Student: What is the starting design, and how does it sit on its target?

The target, PRY1-like protein isoform X2 from Macrosiphini: MALNDLSQNWANELAKRDVASHRPNNAYGENIYTIKSTEQVTELGIKAVNSWYNEIKYFDFQGSNDDMAASTKAFHFTQVIWKDSSELGVGASKSSKSGKLYVVCNYDPHGNIRSQFKDQVLQPSAGVP

The starting nanobody: EVQLLESGGGLVQAGDSLRLSCAASGRIDNIYAEGWFRQAPGKEREFVAAIYWNGGNTYYADSVKGRFTISRDNAKNTVYLQMNSLKPEDTAIYYCAALQYSDGDDPDDPGDYNYWGQGTQVTVSS

In silico complex, binder last:
């Protein structure tokens, strides 16, 4: 619950500024999704997760930790599935300026630790591409 | 639990060169980038240069491009800042910093850096 409040607070700030940027000095993992849409807020979570997960196409499960740590285009995906990130906070807000919607997720503990990708980012079951 | 130790600062004259070193120890396998920041009296800490852990990407503030070069010796876990053509406005305390977490953004924001050295004074007299 405290992580939801933190995430919602940041989503509100992003919507006010109308810019996607990470919270300064953030001790948590953080994924940010933006979209300009008339869709319901309840569907934003699904769109955000799908967008982040689709970065799986940039991730090589057969690589070394160094290879994985260099694949920064996949870092939303790797945070989403990071094994030890056990708590999630979610917030969302809409900019009155642009109409853009901002979804902020925070993960505790943070993921994407350079030395731990092979242990933390496990290949999905083969039956679900 | 990363320790950063700067060295190489000192007093030099305008036009001189100086090389700063930053030796890293501890749990350095988690570090994505190392950078140099500087702070002149009465001013906020500003970005100077950064280098990714694998040496592949380097970044420079506009004010130092062409004069400063950042480099990395992986065997020694040491990052260097070669400062050429020094000017009095380069006078500052220079801090080495290490960035533990990356989302792919440029590593030029001091707020994103997790570990900091104690700083080394560079003074450039006219």

Tutor: The predictions give it no reliable placement. All structures and outcomes here are computed, with no affinity measurements behind them. Numbering runs sequentially along each chain, without an antibody numbering scheme.

Student: What does the first trial, Trp53Met/Ser102Thr, do to this nanobody?

Tutor: It is predicted to be damaging. It trades an aromatic ring in CDR2 for a flexible chain and adds a methyl group in CDR3. Neither version docks convincingly, so contacts cannot explain the result. The start remains the working design.

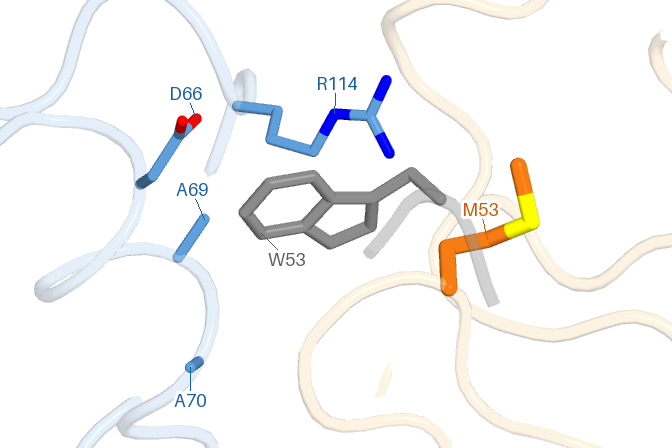
Trp53Met near target Asp66, Ala69, Ala70 and Arg114, with the old side chain gray, the new one orange and target residues blue. Each close-up shows one of several predicted models, with close polar atoms joined by dashes; the text goes by what most predictions agree on, which may be fewer bonds.

Student: And Asn30Ile/Gln100Ser?

Tutor: This is predicted to be strongly advantageous, and both substitutions enter the working design. A definite pose emerges, with Ile30 in CDR1 resting against target His110 and Ile113, while Ser100 in CDR3 only grazes His110. A branched hydrocarbon plausibly suits that patch better than a polar amide, although the shorter Ser100 may also help.

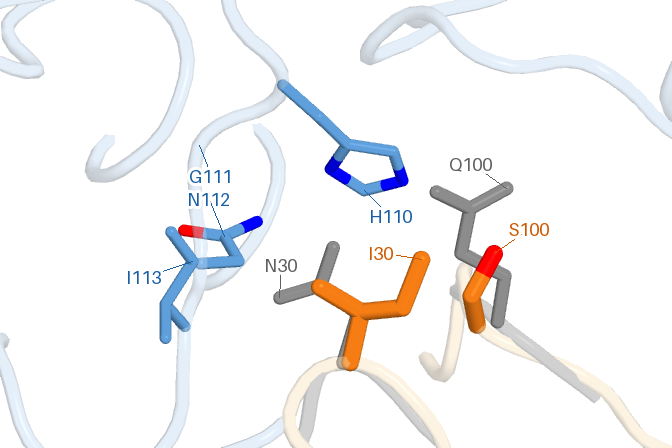
Asn30Ile/Gln100Ser near target His110, Gly111, Asn112 and Ile113, with the old binder laid onto the new pose.

Student: How does Ile31Asp/Tyr101Phe fare?

Tutor: It is predicted to be severely damaging. Position 31 in CDR1 keeps its backbone hydrogen bond to target Arg114. In CDR3, Tyr101 lies against target His22, Gly29 and Glu30 and hydrogen-bonds to Asn26 and the Tyr28 backbone; Phe101 touches Gly29 and His110 without those bonds. The missing hydroxyl is a likely cost, as may be the new charge at 31.

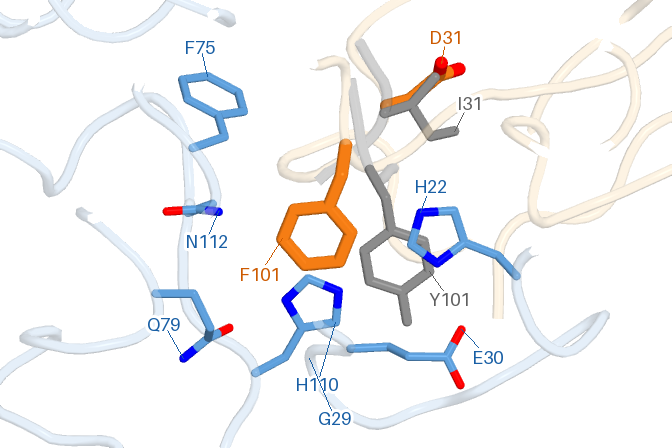
Tyr101Phe and Ile31Asp, with target His22, Gly29, Glu30, Phe75 and His110.

Student: What about Tyr32Phe/Asn114Ile?

Tutor: The pair is predicted to be damaging. In CDR1, Phe32 preserves the packing against target Ala69, Phe75, Asn112 and Arg114 and adds Phe117, but loses tyrosine's hydrogen bond to the Asn112 backbone. Binder Ile114 in CDR3 keeps the backbone bond to target Asn25 and gains packing nearby. Extra packing apparently does not repay the lost polar interactions, which include binder Gly104's bond to target Thr72.

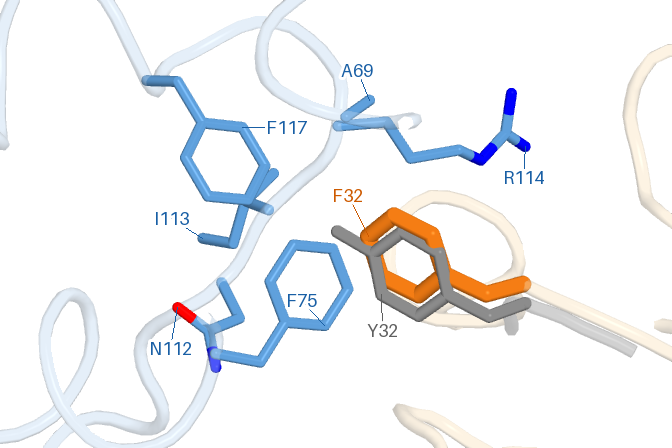
Tyr32Phe among target Ala69, Phe75, Asn112, Arg114 and Phe117.

Student: What happens with Tyr101Trp/Asp112Tyr?

Tutor: That is predicted to be damaging too. Trp101 reaches target Asn31, Phe75 and His76 but gives up the bonds to Asn26 and Tyr28, suggesting that a larger ring cannot replace a well-placed hydroxyl. Binder position 112, also in CDR3, merely brushes target His22 either way.

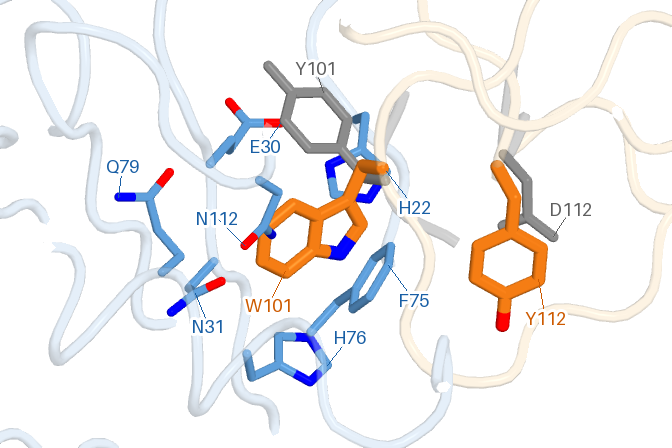
Tyr101Trp and Asp112Tyr, with target His22, Glu30, Asn31, Phe75 and His76.

Student: And Asp29Ser/Gly104Thr?

Tutor: These substitutions are predicted to be damaging. Ser29 in CDR1 retains the backbone bond to target Arg114 but loses aspartate's contact with Ile113. Thr104 in CDR3 makes no lasting contact, whereas glycine's backbone bonds to target Thr72. Either loss could matter.

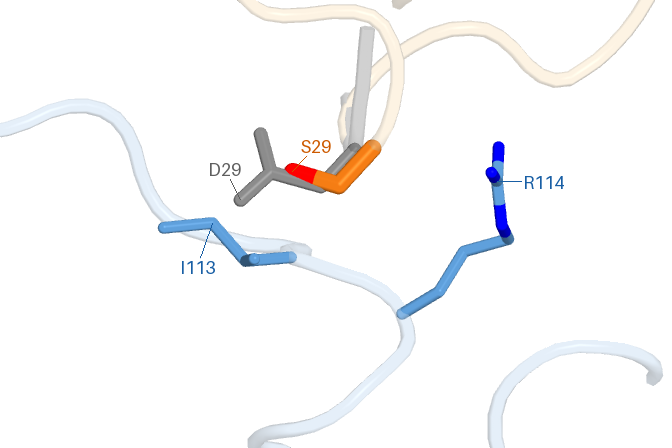
Asp29Ser beside target Ile113 and Arg114.

Student: How about Ser102Asp/Asn114Glu?

Tutor: Adding these acids to CDR3 is predicted to be damaging. Ser102 sits against target Thr72, which Asp102 hardly reaches, and binder Gly104 loses its bond there. Glu114 keeps the backbone bond to target Asn25 and adds contact with His22. Neither acid gains a salt bridge, so the charges may be poorly compensated.

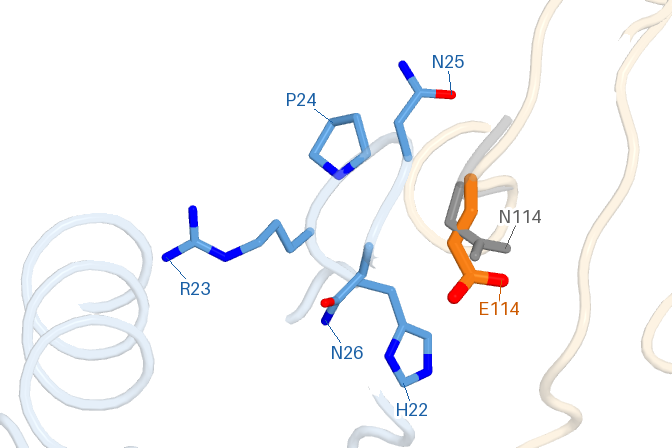
Asn114Glu alongside target His22 through Asn26.

Student: What comes of Leu99Asp/Gly111Tyr?

Tutor: It is predicted to be advantageous, so both CDR3 substitutions join the working design. Binder Tyr111 exchanges glycine's backbone bond to target His22 for packing against Val19 and Ser21, while binder Asp103 gains hydrogen bonds to His22 and His76. These gains may outweigh the losses, including Gly104's bond to Thr72. Position 99 has no stable target contact before or after, but could influence the loop's shape.

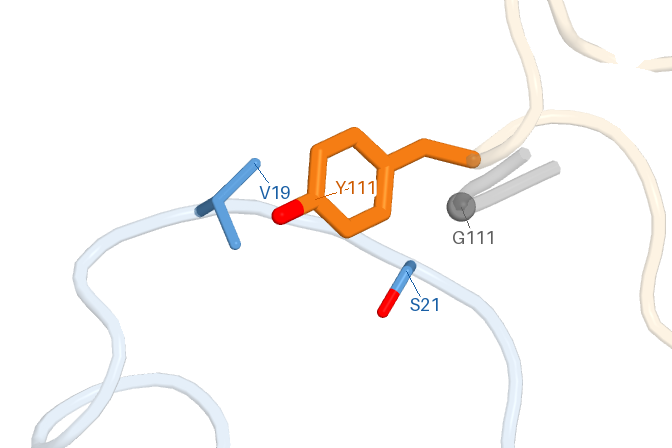
Gly111Tyr beside target Val19 and Ser21.

Student: And Asp29Pro/Tyr115His?

Tutor: This trial is predicted to be severely damaging, leaving no reliable pose. In the working design, Asp29 pairs its backbone with target Arg114, and Tyr115 in CDR3 lies against target Asn25 and bonds to the Asn26 backbone. Proline restricts the chain and lacks an amide hydrogen, while histidine is shorter than tyrosine, so either anchor could be disrupted.

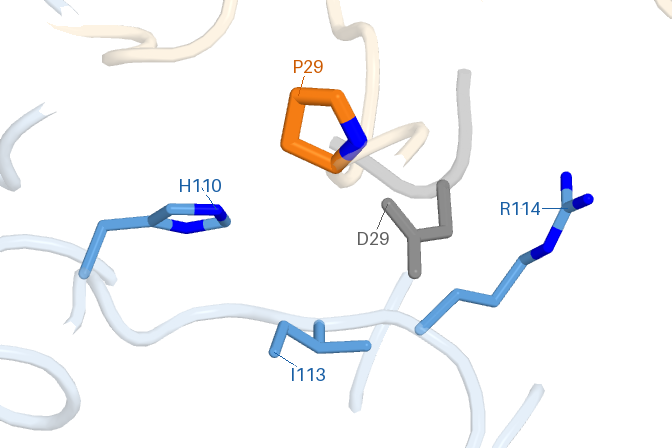
Asp29Pro near target His110, Ile113 and Arg114.

Student: What does Tyr52Phe/Ser102Gly do?

Tutor: It is predicted to be advantageous and becomes the working design. Tyr52 in CDR2 has no persistent target contact, but Phe52 settles against target Ala70 and Thr72, and binder Trp53 gains a hydrogen bond to the Ala69 backbone. Gly102 only skims target Thr72 and Phe75, where serine packs. Removing a hydroxyl and a side chain may let the binder approach this helical surface more closely.

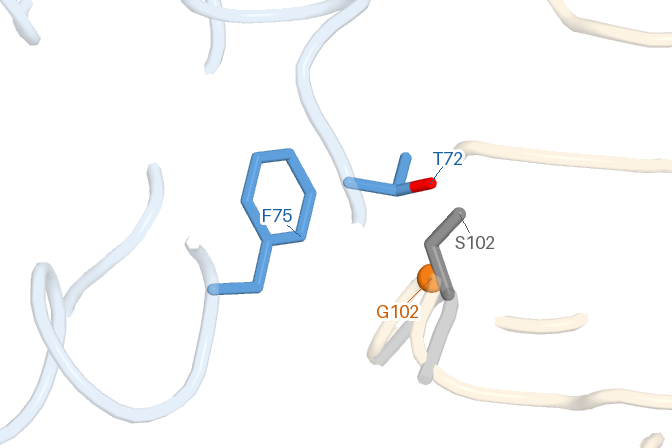
Ser102Gly beside target Thr72 and Phe75.

Student: Then how does Phe52Tyr/Gly102Val compare?

Tutor: It is predicted to be damaging. Tyr52 loses the contacts with target Ala70 and Thr72, Trp53 loses its bond to Ala69, and Tyr101 leaves target His110. Val102 does pack against Thr72 and Phe75, but its bulk may hold neighboring residues away.

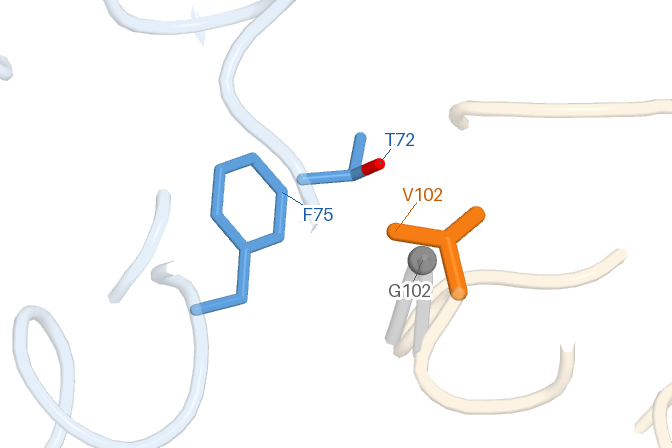
Gly102Val beside target Thr72 and Phe75.

Student: And Phe52Asp/Tyr101Trp?

Tutor: The combination is predicted to be highly damaging. Asp52, short and charged, cannot reproduce the ring's packing against target Ala70 and Thr72. Trp101 covers much the same surface as tyrosine without its hydrogen bonds. Binder Trp53 and Tyr115 also lose their bonds to the target backbone, so the harm seems widespread.

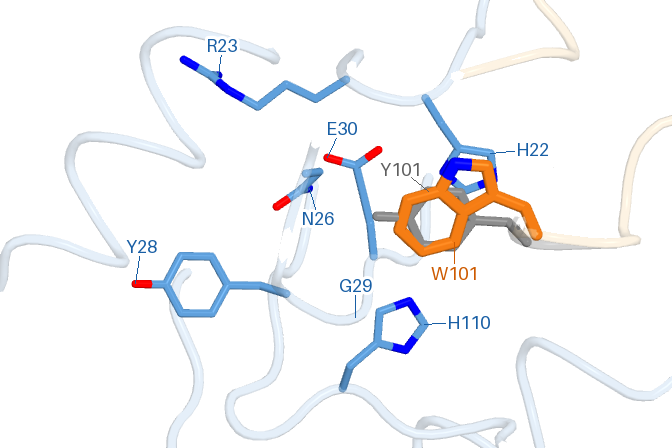
Tyr101Trp among target His22, Asn26, Tyr28, Gly29, Glu30 and His110.

Student: What about Ile30Tyr/Asp103Tyr?

Tutor: It is predicted to be very damaging. Tyr30 keeps target His110 but loses Ile113. Tyr103 packs more widely and bonds to target Asn31 and the Glu30 backbone, yet forfeits aspartate's hydrogen bonds to His22 and His76. A compact carboxylate may suit those histidines better, though the effects of the substitutions cannot be separated.

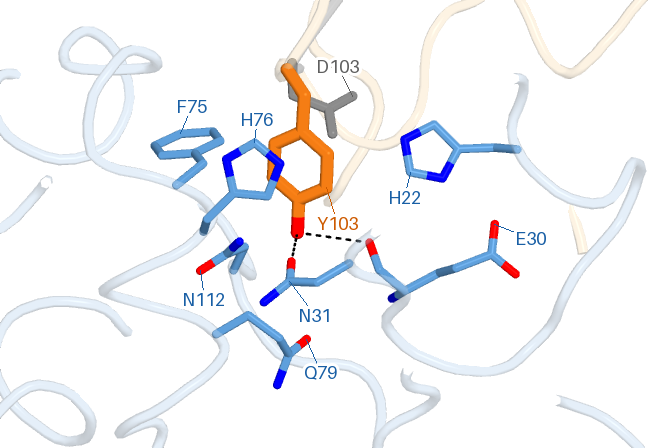
Asp103Tyr among target His22, Glu30, Asn31, Phe75 and His76.

Student: How does Ile30Met/Tyr111Phe turn out?

Tutor: This pair is predicted to be damaging. Met30 still meets target His110 and Ile113, and Phe111 still meets Val19 and Ser21, so the contacts offer no explanation. Methionine's flexibility or the missing hydroxyl might contribute.

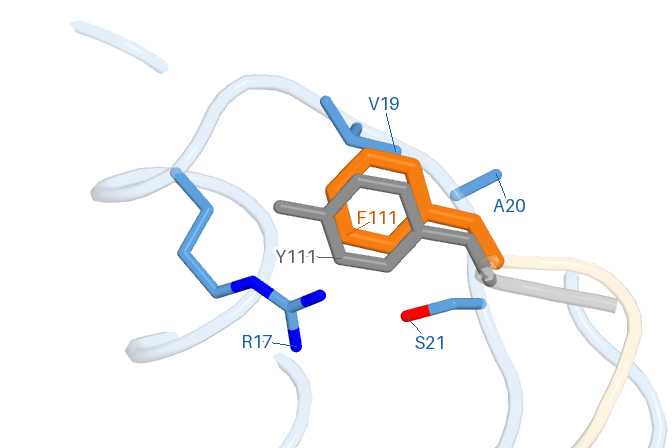
Tyr111Phe near target Arg17, Val19, Ala20 and Ser21.

Student: And Asp29Leu/Tyr32Arg?

Tutor: Their effect is predicted to be severely damaging. Arg32 touches only target Thr72, abandoning tyrosine's packing against Ala69, Phe75, Arg114 and Phe117 and its bond to Asn112. Leu29 contacts target His110 and Ile113, which Ile30 vacates, and binder Ile28 takes over the backbone pairing with Arg114. CDR1 appears to slip out of register.

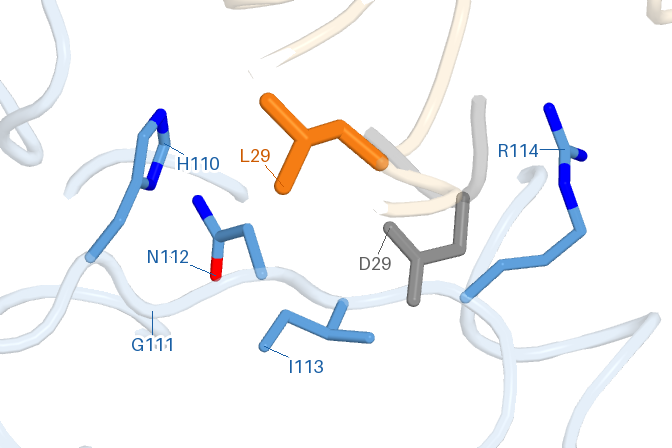
Asp29Leu alongside target His110 through Arg114.

Student: What does Phe52Tyr/Tyr101Phe do?

Tutor: Moving the hydroxyl this way is predicted to be damaging. Phe101 keeps its packing but loses the bonds to target Asn26 and Tyr28. Tyr52 again loses Ala70 and Thr72, and Trp53 its bond to Ala69, even with Gly102 present. That suggests these CDR2 contacts depend on Phe52.

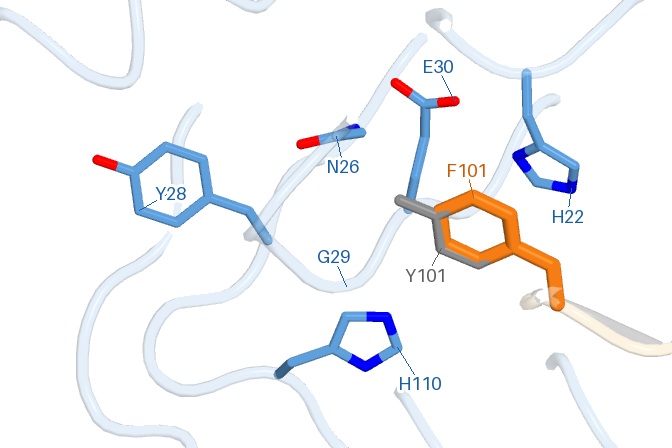
Tyr101Phe among target His22, Asn26, Tyr28, Gly29, Glu30 and His110.

Student: Which design comes out best overall?

Tutor: The one carrying Asn30Ile/Tyr52Phe/Leu99Asp/Gln100Ser/Ser102Gly/Gly111Tyr. It is predicted to bind far better than the start, with a well-defined interface.

Its sequence: EVQLLESGGGLVQAGDSLRLSCAASGRIDIIYAEGWFRQAPGKEREFVAAIFWNGGNTYYADSVKGRFTISRDNAKNTVYLQMNSLKPEDTAIYYCAADSYGDGDDPDDPYDYNYWGQGTQVTVSS

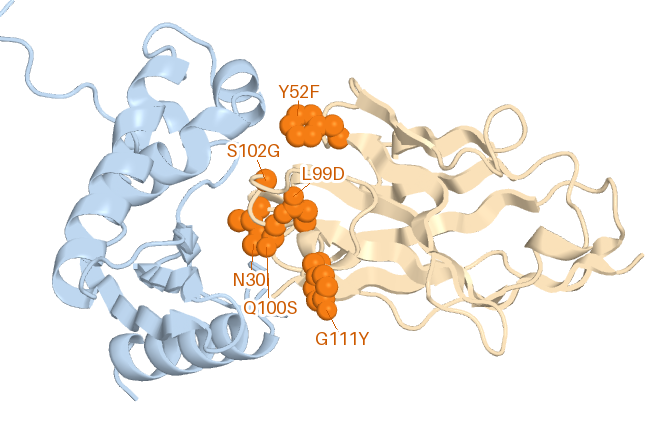
The final complex, with the target pale blue, the binder pale orange and side chains differing from the start as orange spheres.

Student: So what does this target want from a binder?

Tutor: The substitutions come in pairs, so individual preferences are inferences. In CDR1, the predictions favor backbone bonds from positions 28, 29 and 31 to target Arg114, a branched hydrophobic Ile30 against His110 and Ile113, and Tyr32 packing near Phe75 while bonding to Asn112. In CDR2, they favor nonpolar Phe52 against target Ala70 and Thr72, with Trp53 against Asp66, Ala69 and Arg114.

In CDR3, they favor Tyr101 bonding to target Asn26 and Tyr28, a minimal Gly102, Asp103 engaging His22 and His76, Tyr111 over Val19 and Ser21, and Asn114 and Tyr115 holding Asn25 and Asn26. They argue against proline at binder position 29, charge at 32 or 52, a hydroxyl at 52, bulk at 102, and giving up the hydrogen bonds of Tyr32, Tyr101 or Asp103 for more packing.